The target was 50S ribosomal protein L7ae from Clostridia.

Target sequence: MGRPEKNNFSILGLCMRAGKLVTGAQAVEKSIKHGEGVLALIDAAASDGTKKAIHDACEYMQIEYAVLPEGALSRETGKANRMAAAVTDASFAKAIKKCLEQTKQSDTIEGCI

Starting antibody Fv, numbered sequentially along each chain: VH: QVQLVQSGAEVKKPGSSVKVSCKASGGDFGYLSISWVRQAPGQGLEWMGWIAMHSGLTNYAQKFQGRVIITADESSNTAYMELNSLKSEDTAVYYCAKFPSPSFFDWDKNDDENKDIWGQGTMVTVSS VL: DIVLTQTPLSLPVSLGDQASISCRSSQSVERESGRTFLHWYLQKPGQSPKLLIYKVSNRASGVPDRFSGSGSGTDFTLKISRVEAEDLGVYFCSQTTPGPPRTFGAGTKLELK

A model of the two together, with the target as the first chain:
């Protein structure tokens, strides 16, 4: 059992396997700007340049985003050094947002499935 | 804590232009973006446009497209709003503002990111 | 553009009164995710506007419990349970939907009888 507050973003892996998660900073920025990404996810350890680019795209398109614990995105997708992702499916986006908002209230990251 | 300080009041003649500055200080400006909003005397608020400070990406309200130019100097953390071809209807207080980002979850930040920051306002009077 | 219609435009009160301000949008301001970006601002005389309520019902930092927001779809309400002198000023509703522009209601002036 890993640390409770950082362990269970398995919905991100499900989203990836369903083909509804774009990864990589440049691909994410393009996805948002072209109206395909409906939710952005940024690793807390992402470079300032990556954070700025995705933030600006989200603010321009009025797309919500989240900053995830360091390493969560790479761990849950099984791909090394993934600093950013975009969700391209509204149902997955809604579920991910609900889970993260509940995690903030409970001060734990559990049950994001 | 970010603060926004604007340039002083201006009196202009119809047909001229005005350029208002907005300097950001006292915070992390890594992804600062600035909106411009005006308020005619006794009237409501009207969003004019927006700039992302580091990239220069802009977006303008349709009403002001072609008359407003919003620019930024990232090195001085200063945004500028220039309104051209002034008319008496452009008499207003012009505000710069930082509105909350569309973040809904930030693991690294536990403080309330849902507050706005407004400059003090710049009165621009357009009269003959 | 989404038009926000506030009623009343002027609201005379005595201190200690309850106050209720309505904001109606020309079309739904709900996002695909079901979240609504409808906000309330207070502008005191000679001051810049200040965020009071965000996303329909959430009080901004430092805002007293006597302020509450509610509503859905196109109809939204700001209530003040017991008006104090510091609450006097002009209240604006505002919306953000995907794509500019932000729009504001015309304002409701809360003033003493």
């Amino acid at each position: 059992m890993g640390r409770p507050e950082k362990n269970n973003f398995s919905i991100l892996g499900l989203c990836m396997r369903a083909g509804k998660l774009v990864t990589g900073a440049q691909a994410v920025e393009k996805s948002i700007k072209h109206g395909e990404g409906v939710l952005a996810l940024i690793d807390a350890a992402a470079s300032d340049g990556t954070k700025k680019a995705i933030h600006d795209a989200c603010e321009y398109m009025q797309i919500e985003y989240a900053v995830l614990p360091e390493g969560a995105l790479s761990r849950e997708t099984g791909k090394a050094n993934r600093m950013a992702a975009a969700v391209t499916d509204a149902s997955f986006a809604k579920a991910i947002k609900k889970c993260l908002e509940q995690t903030k209230q409970s001060d734990t990251i559990e049950g994001c499935i | 804590q970010v603060q926004l300080v604007q340039s002083g009041a201006e009196v202009k003649k119809p047909g001229s232009s005005v350029k208002v500055s907005c300097k950001a200080s006292g915070g992390d400006f890594g992804y600062l973006s600035i909106s411009w909003v005006r308020q005619a005397p006794g009237q409501g608020l009207e969003w004019m446009g927006w700039i992302a400070m580091h990239s220069g990406l802009t977006n303008y309200a349709q009403k002001f497209q072609g008359r407003v130019i919003i620019t930024a100097d990232e090195s001085s953390n200063t945004a500028y709003m220039e309104l051209n071809s002034l008319k008496s209807e452009d008499t207003a207080v012009y505000y710069c503002a930082k509105f909350p980002s569309p973040s809904f979850f930030d693991w690294d930040k536990n403080d309330d990111e849902n507050k706005d920051i407004w400059g003090q306002g710049t009165m621009v009077t357009v009269s003959s | 553009d989404i038009v926000l219609t506030q009623t009343p435009l002027s609201l005379p009160v005595s201190l200690g009164d309850q106050a209720s301000i309505s904001c109606r949008s020309s079309q739904s301001v709900e996002r695909e995710s079901g979240r609504t970006f409808l906000h309330w601002y207070l502008q005191k005389p000679g001051q810049s506007p200040k965020l009071l309520i965000y996303k329909v019902s959430n009080r901004a930092s430092g805002v007293p419990d006597r302020f509450s927001g509610s509503g859905s779809g196109t109809d939204f309400t700001l209530k003040i349970s017991r008006v104090e002198a510091e609450d006097l000023g002009v209240y604006f509703c505002s919306q953000t939907t995907p794509g500019p522009p932000r729009t504001f209601g015309a304002g409701t002036k809360l003033e003493l009888k």

All structures and binding changes were computed, and none was confirmed by measurement.

The VH S103A design showed predicted affinity on a par with the start. In CDR-H3, alanine rested against target Tyr65 as serine had, suggesting that the hydroxyl added little. The replacement was not kept.

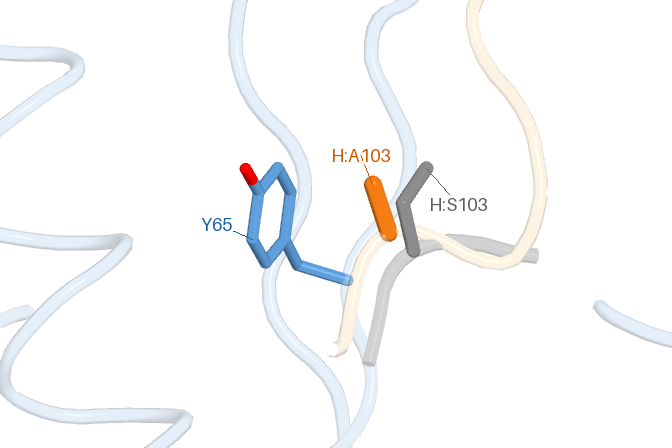
VH S103A beside target Tyr65, with the old side chain gray, the new one orange and target residues blue. Only one of the repeated predictions is pictured each time, with dashes for its possible hydrogen bonds; the text goes by what most predictions agree on, which may be fewer bonds.

Predicted affinity after VH A52Y stood below that of the start. The CDR-H2 alanine had sat against target Asp56, whereas the tyrosine could not be placed with confidence. The ring may have been too bulky there, but no reliable contacts supported an explanation.

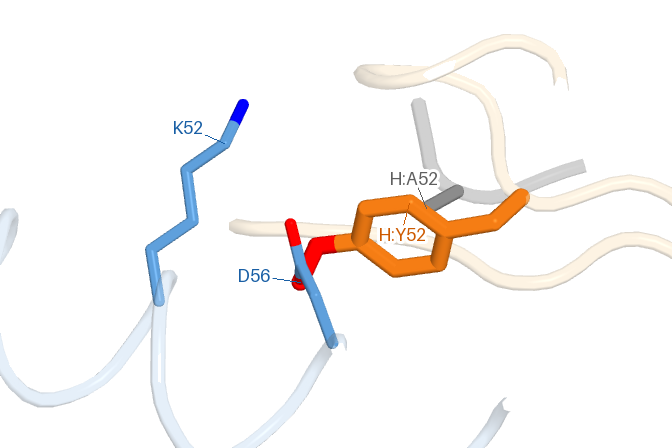
VH A52Y with target Lys52 and Asp56.

When the binder was modified through VH P102L, its predicted affinity rose, making this the best design so far. Like proline, the CDR-H3 leucine touched target Glu59, Ile63 and Tyr65 and formed a backbone hydrogen bond with Tyr65, but it traded Cys58 for Gln62. The longer, more flexible hydrophobic side chain may have fitted this surface better, outweighing the hydrogen bonds that other VH residues lost to target Glu59 and His55.

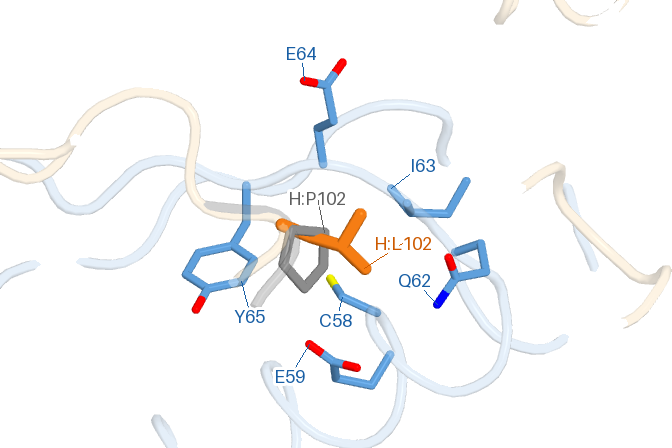
VH P102L among target Cys58, Glu59, Gln62, Ile63, Glu64 and Tyr65.

Incorporating VL T96S into that design reduced predicted affinity. The CDR-L3 threonine had hydrogen-bonded to target Gln62, which serine only grazed. Both carry a hydroxyl, so threonine's methyl group probably helped hold it in position.

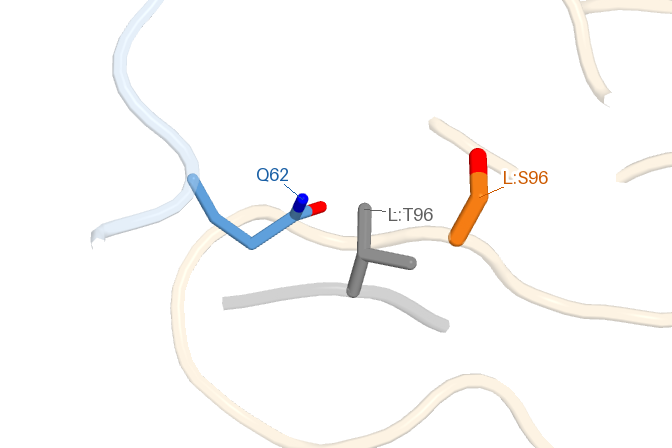
VL T96S beside target Gln62.

VH F105L, applied to the best design so far, yielded a binder expected to be looser. Leucine preserved the backbone hydrogen bond with target Val67 and the contacts with Leu100 and Lys104, but lost phenylalanine's packing against Ala66, Val67 and Leu68. The smaller side chain apparently left this hydrophobic patch underfilled, despite new contacts made by VH Trp107.

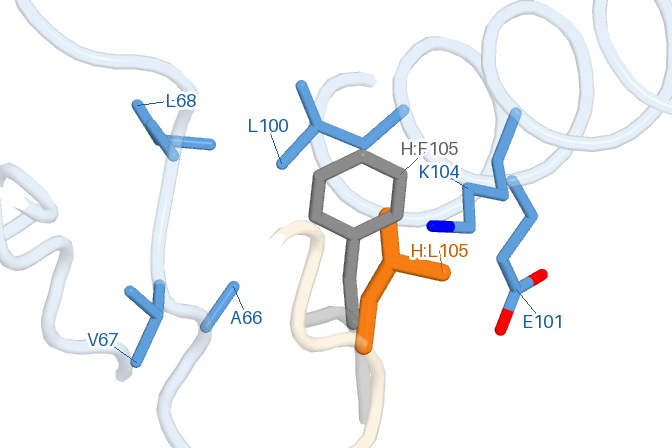
VH F105L with target Ala66, Val67, Leu68, Leu100 and Lys104.

For VH G30L, the prediction was a neutral change, and it was not kept. The CDR-H1 glycine had no persistent contact, while leucine reached target Asp48 and Lys52. Those charged partners presumably offered a hydrophobic side chain little reward.

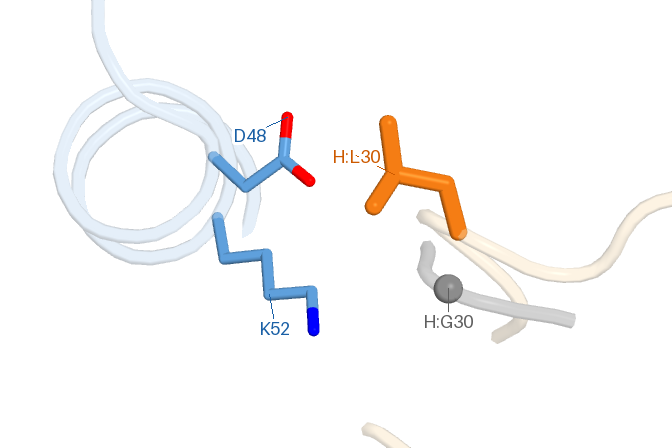
VH G30L near target Asp48 and Lys52.

The VH N59Y design showed a predicted loss of affinity. Asparagine and tyrosine both lay against target Tyr60 from this CDR-H2 position, so the contacts did not explain the decline.

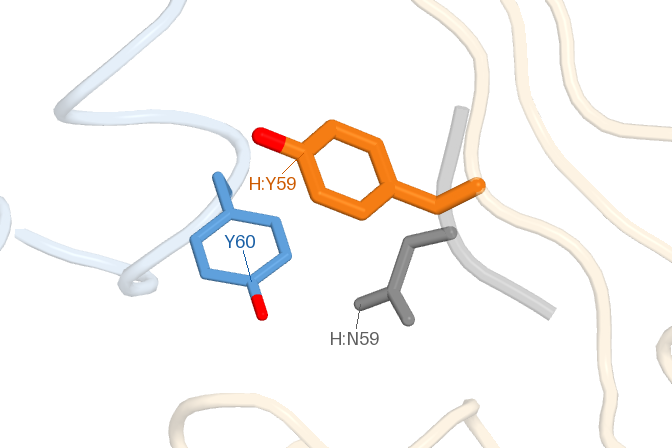
VH N59Y beside target Tyr60.

Modelled affinity after VH S103A and VL S33N together stood level with that of the best design so far, and neither was kept. VH Ala103 still touched target Tyr65. In CDR-L1, serine's hydrogen bonds to target Glu64 and Lys97 gave way to asparagine's faint contacts with Val38, Ala90 and Lys94. New packing elsewhere, including VH Trp107 against target Leu68, may have compensated.

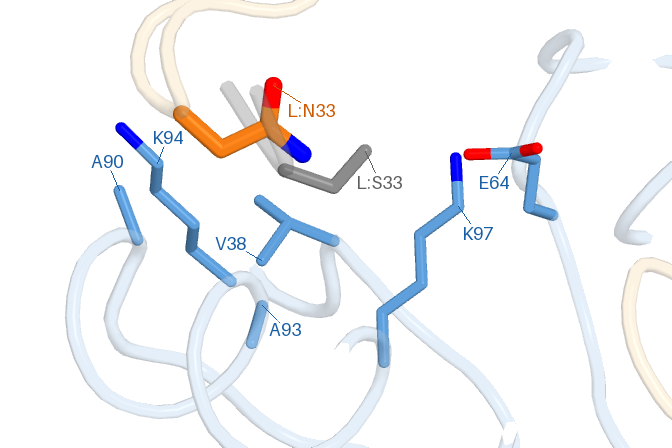
VL S33N with target Val38, Glu64, Ala90, Lys94 and Lys97.

With the binder modified through VH F104W, predicted affinity fell. Phenylalanine had nestled among target Leu39, Glu64, Tyr65, Ala66, Lys97 and Leu100. Tryptophan retained the backbone hydrogen bond with Tyr65 but packed only against Lys97, Leu100 and Glu101. Its larger ring system seemed unable to settle into the same recess.

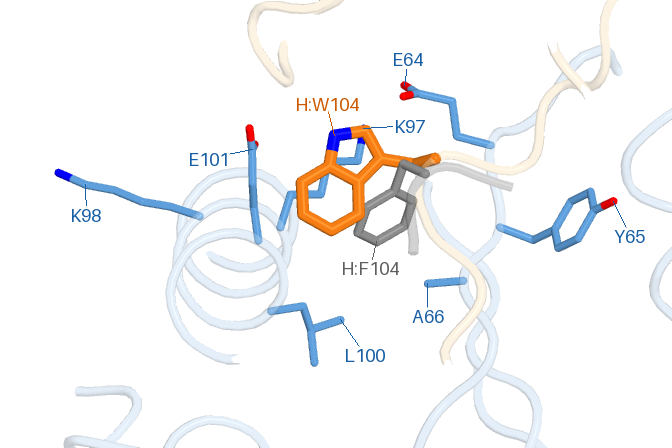
VH F104W with target Glu64, Tyr65, Ala66, Lys97, Leu100 and Glu101.

Incorporating VL G34A and VL P98K left computed affinity about the same, and both were set aside. The CDR-L1 glycine had brushed target Lys94, and the CDR-L3 proline had brushed Met61, Gln62 and Ile63. Neither new residue made a lasting contact, so these positions probably contributed little.

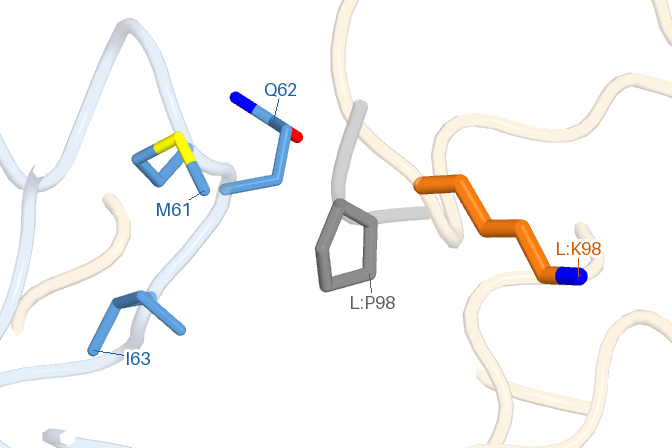
VL P98K near target Met61, Gln62 and Ile63.

VH S103A with VH E113S yielded a binder predicted to be tighter, which became the best design so far. VH Ala103 stayed against target Tyr65, and CDR-H3 position 113 had no steady contact as either glutamate or serine. Elsewhere, VH Asp108 gained a salt bridge with target Lys51 and VH Trp107 met target Leu68. Removing a charge may have indirectly repositioned the loop, but E113S was never tried alone, so the credit belonged to the pair.

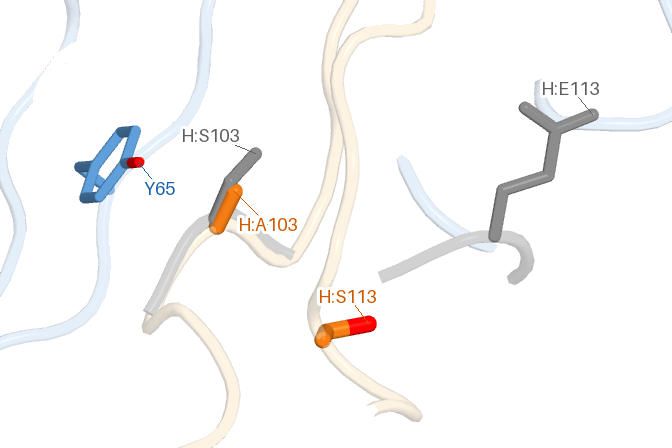
VH S103A and VH E113S, with target Tyr65.

The computed result for VH A103Q with VH F104L was a neutral change, and the pair was not kept. Glutamine touched target Tyr65 as alanine had. Leucine retained the backbone bond with Tyr65 and much of phenylalanine's packing, but lost target Leu39, Leu100 and a hydrogen bond to Lys104. New contacts from VH Leu102 to target Glu59 and Glu64 may have offset this.

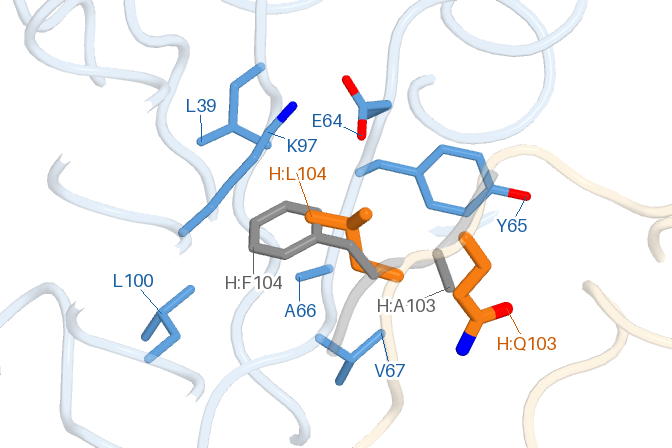
VH A103Q and VH F104L with target Leu39, Glu64, Tyr65, Ala66, Lys97 and Leu100.

The VL S33N design, built on the best design so far, showed a predicted affinity loss. Serine had hydrogen-bonded to and rested against target Lys97, whereas asparagine bonded to the backbone of target Val38. Losing Lys97 was a plausible cost, though the earlier neutral pairing suggested that it depended on the surrounding residues.

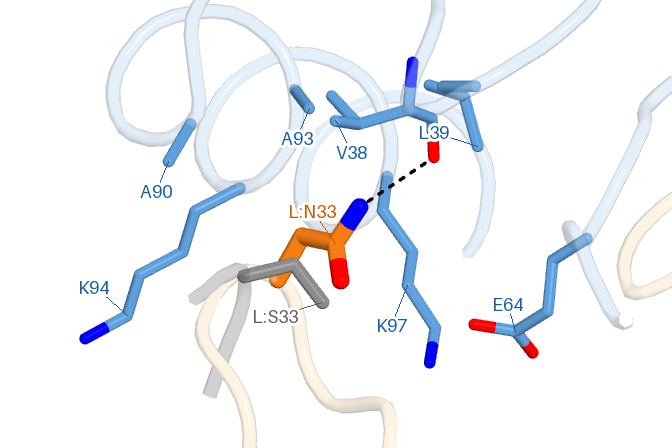
VL S33N with target Val38, Glu64 and Lys97.

Predicted affinity after VL R35T stood above that of the best design so far, and the replacement was kept. The CDR-L1 arginine had formed salt bridges with target Glu64 and Glu101, but also placed its positive charge near Lys97. Threonine hydrogen-bonded to both Glu64 and Lys97, while VL Lys55 took up a salt bridge with Glu64. A small, neutral hydroxyl probably suited this mixed-charge patch because it could partner either charge without repulsion.

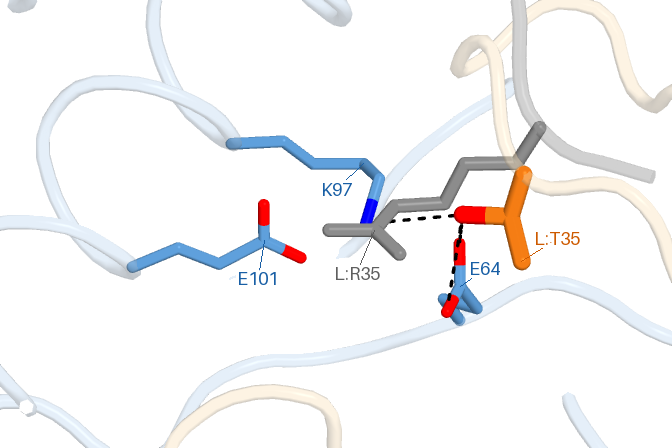
VL R35T with target Glu64, Lys97 and Glu101.

When the binder was modified through VH G30D, modelled affinity held steady, and glycine was retained. Glycine had only skimmed target Lys52, and aspartate formed no stable contact. As with leucine, this position appeared to matter little.

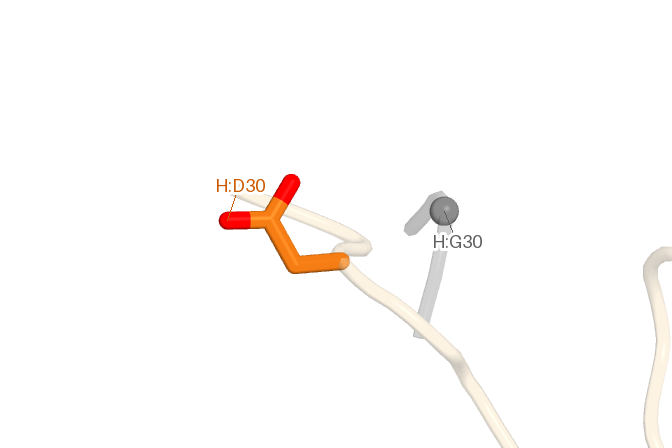
VH G30D, with the old binder laid onto the new pose and no target residue close enough to be drawn.

The best design overall carried VH P102L, VH S103A, VH E113S and VL R35T. It was predicted to bind far better than the start, with a confidently modelled interface.

Final sequence: VH: QVQLVQSGAEVKKPGSSVKVSCKASGGDFGYLSISWVRQAPGQGLEWMGWIAMHSGLTNYAQKFQGRVIITADESSNTAYMELNSLKSEDTAVYYCAKFPSLAFFDWDKNDDSNKDIWGQGTMVTVSS VL: DIVLTQTPLSLPVSLGDQASISCRSSQSVERESGTTFLHWYLQKPGQSPKLLIYKVSNRASGVPDRFSGSGSGTDFTLKISRVEAEDLGVYFCSQTTPGPPRTFGAGTKLELK

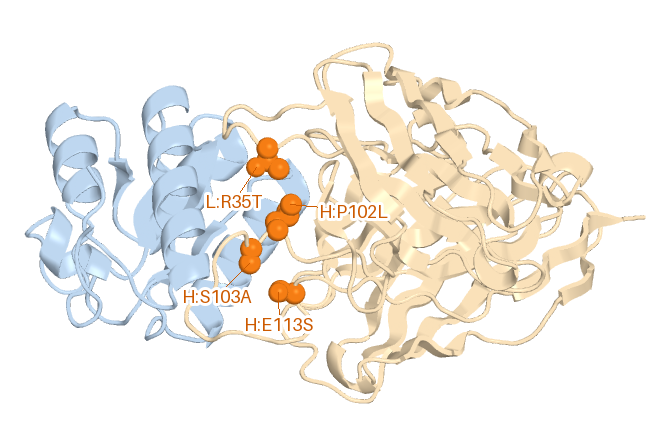
The whole final complex, with the target pale blue, the binder pale orange and side chains that differ from the start as orange spheres.

The predictions favored a CDR-H3 that paired its backbone with the target strand at Tyr65 and Val67 and covered the neighboring surface with well-fitted hydrophobic side chains. That meant leucine at VH 102, against target Ile63 and Tyr65, and phenylalanine at VH 104 and 105, spanning target Leu39, Ala66, Leu68 and Leu100. VH Trp107 extended this cover to target Pro69. Alanine at VH 103 with serine at VH 113 was favored as a pair.

On the polar side, the predictions favored small hydroxyl residues: VL Ser33 and Thr35 facing target Glu64 and Lys97, and VL Thr96 facing target Gln62. They argued against tyrosine at VH 52 or 59, tryptophan at VH 104, leucine at VH 105 and serine at VL 96, and, less consistently, asparagine at VL 33. A positive charge beside target Lys97 also seemed best avoided, even when it brought salt bridges.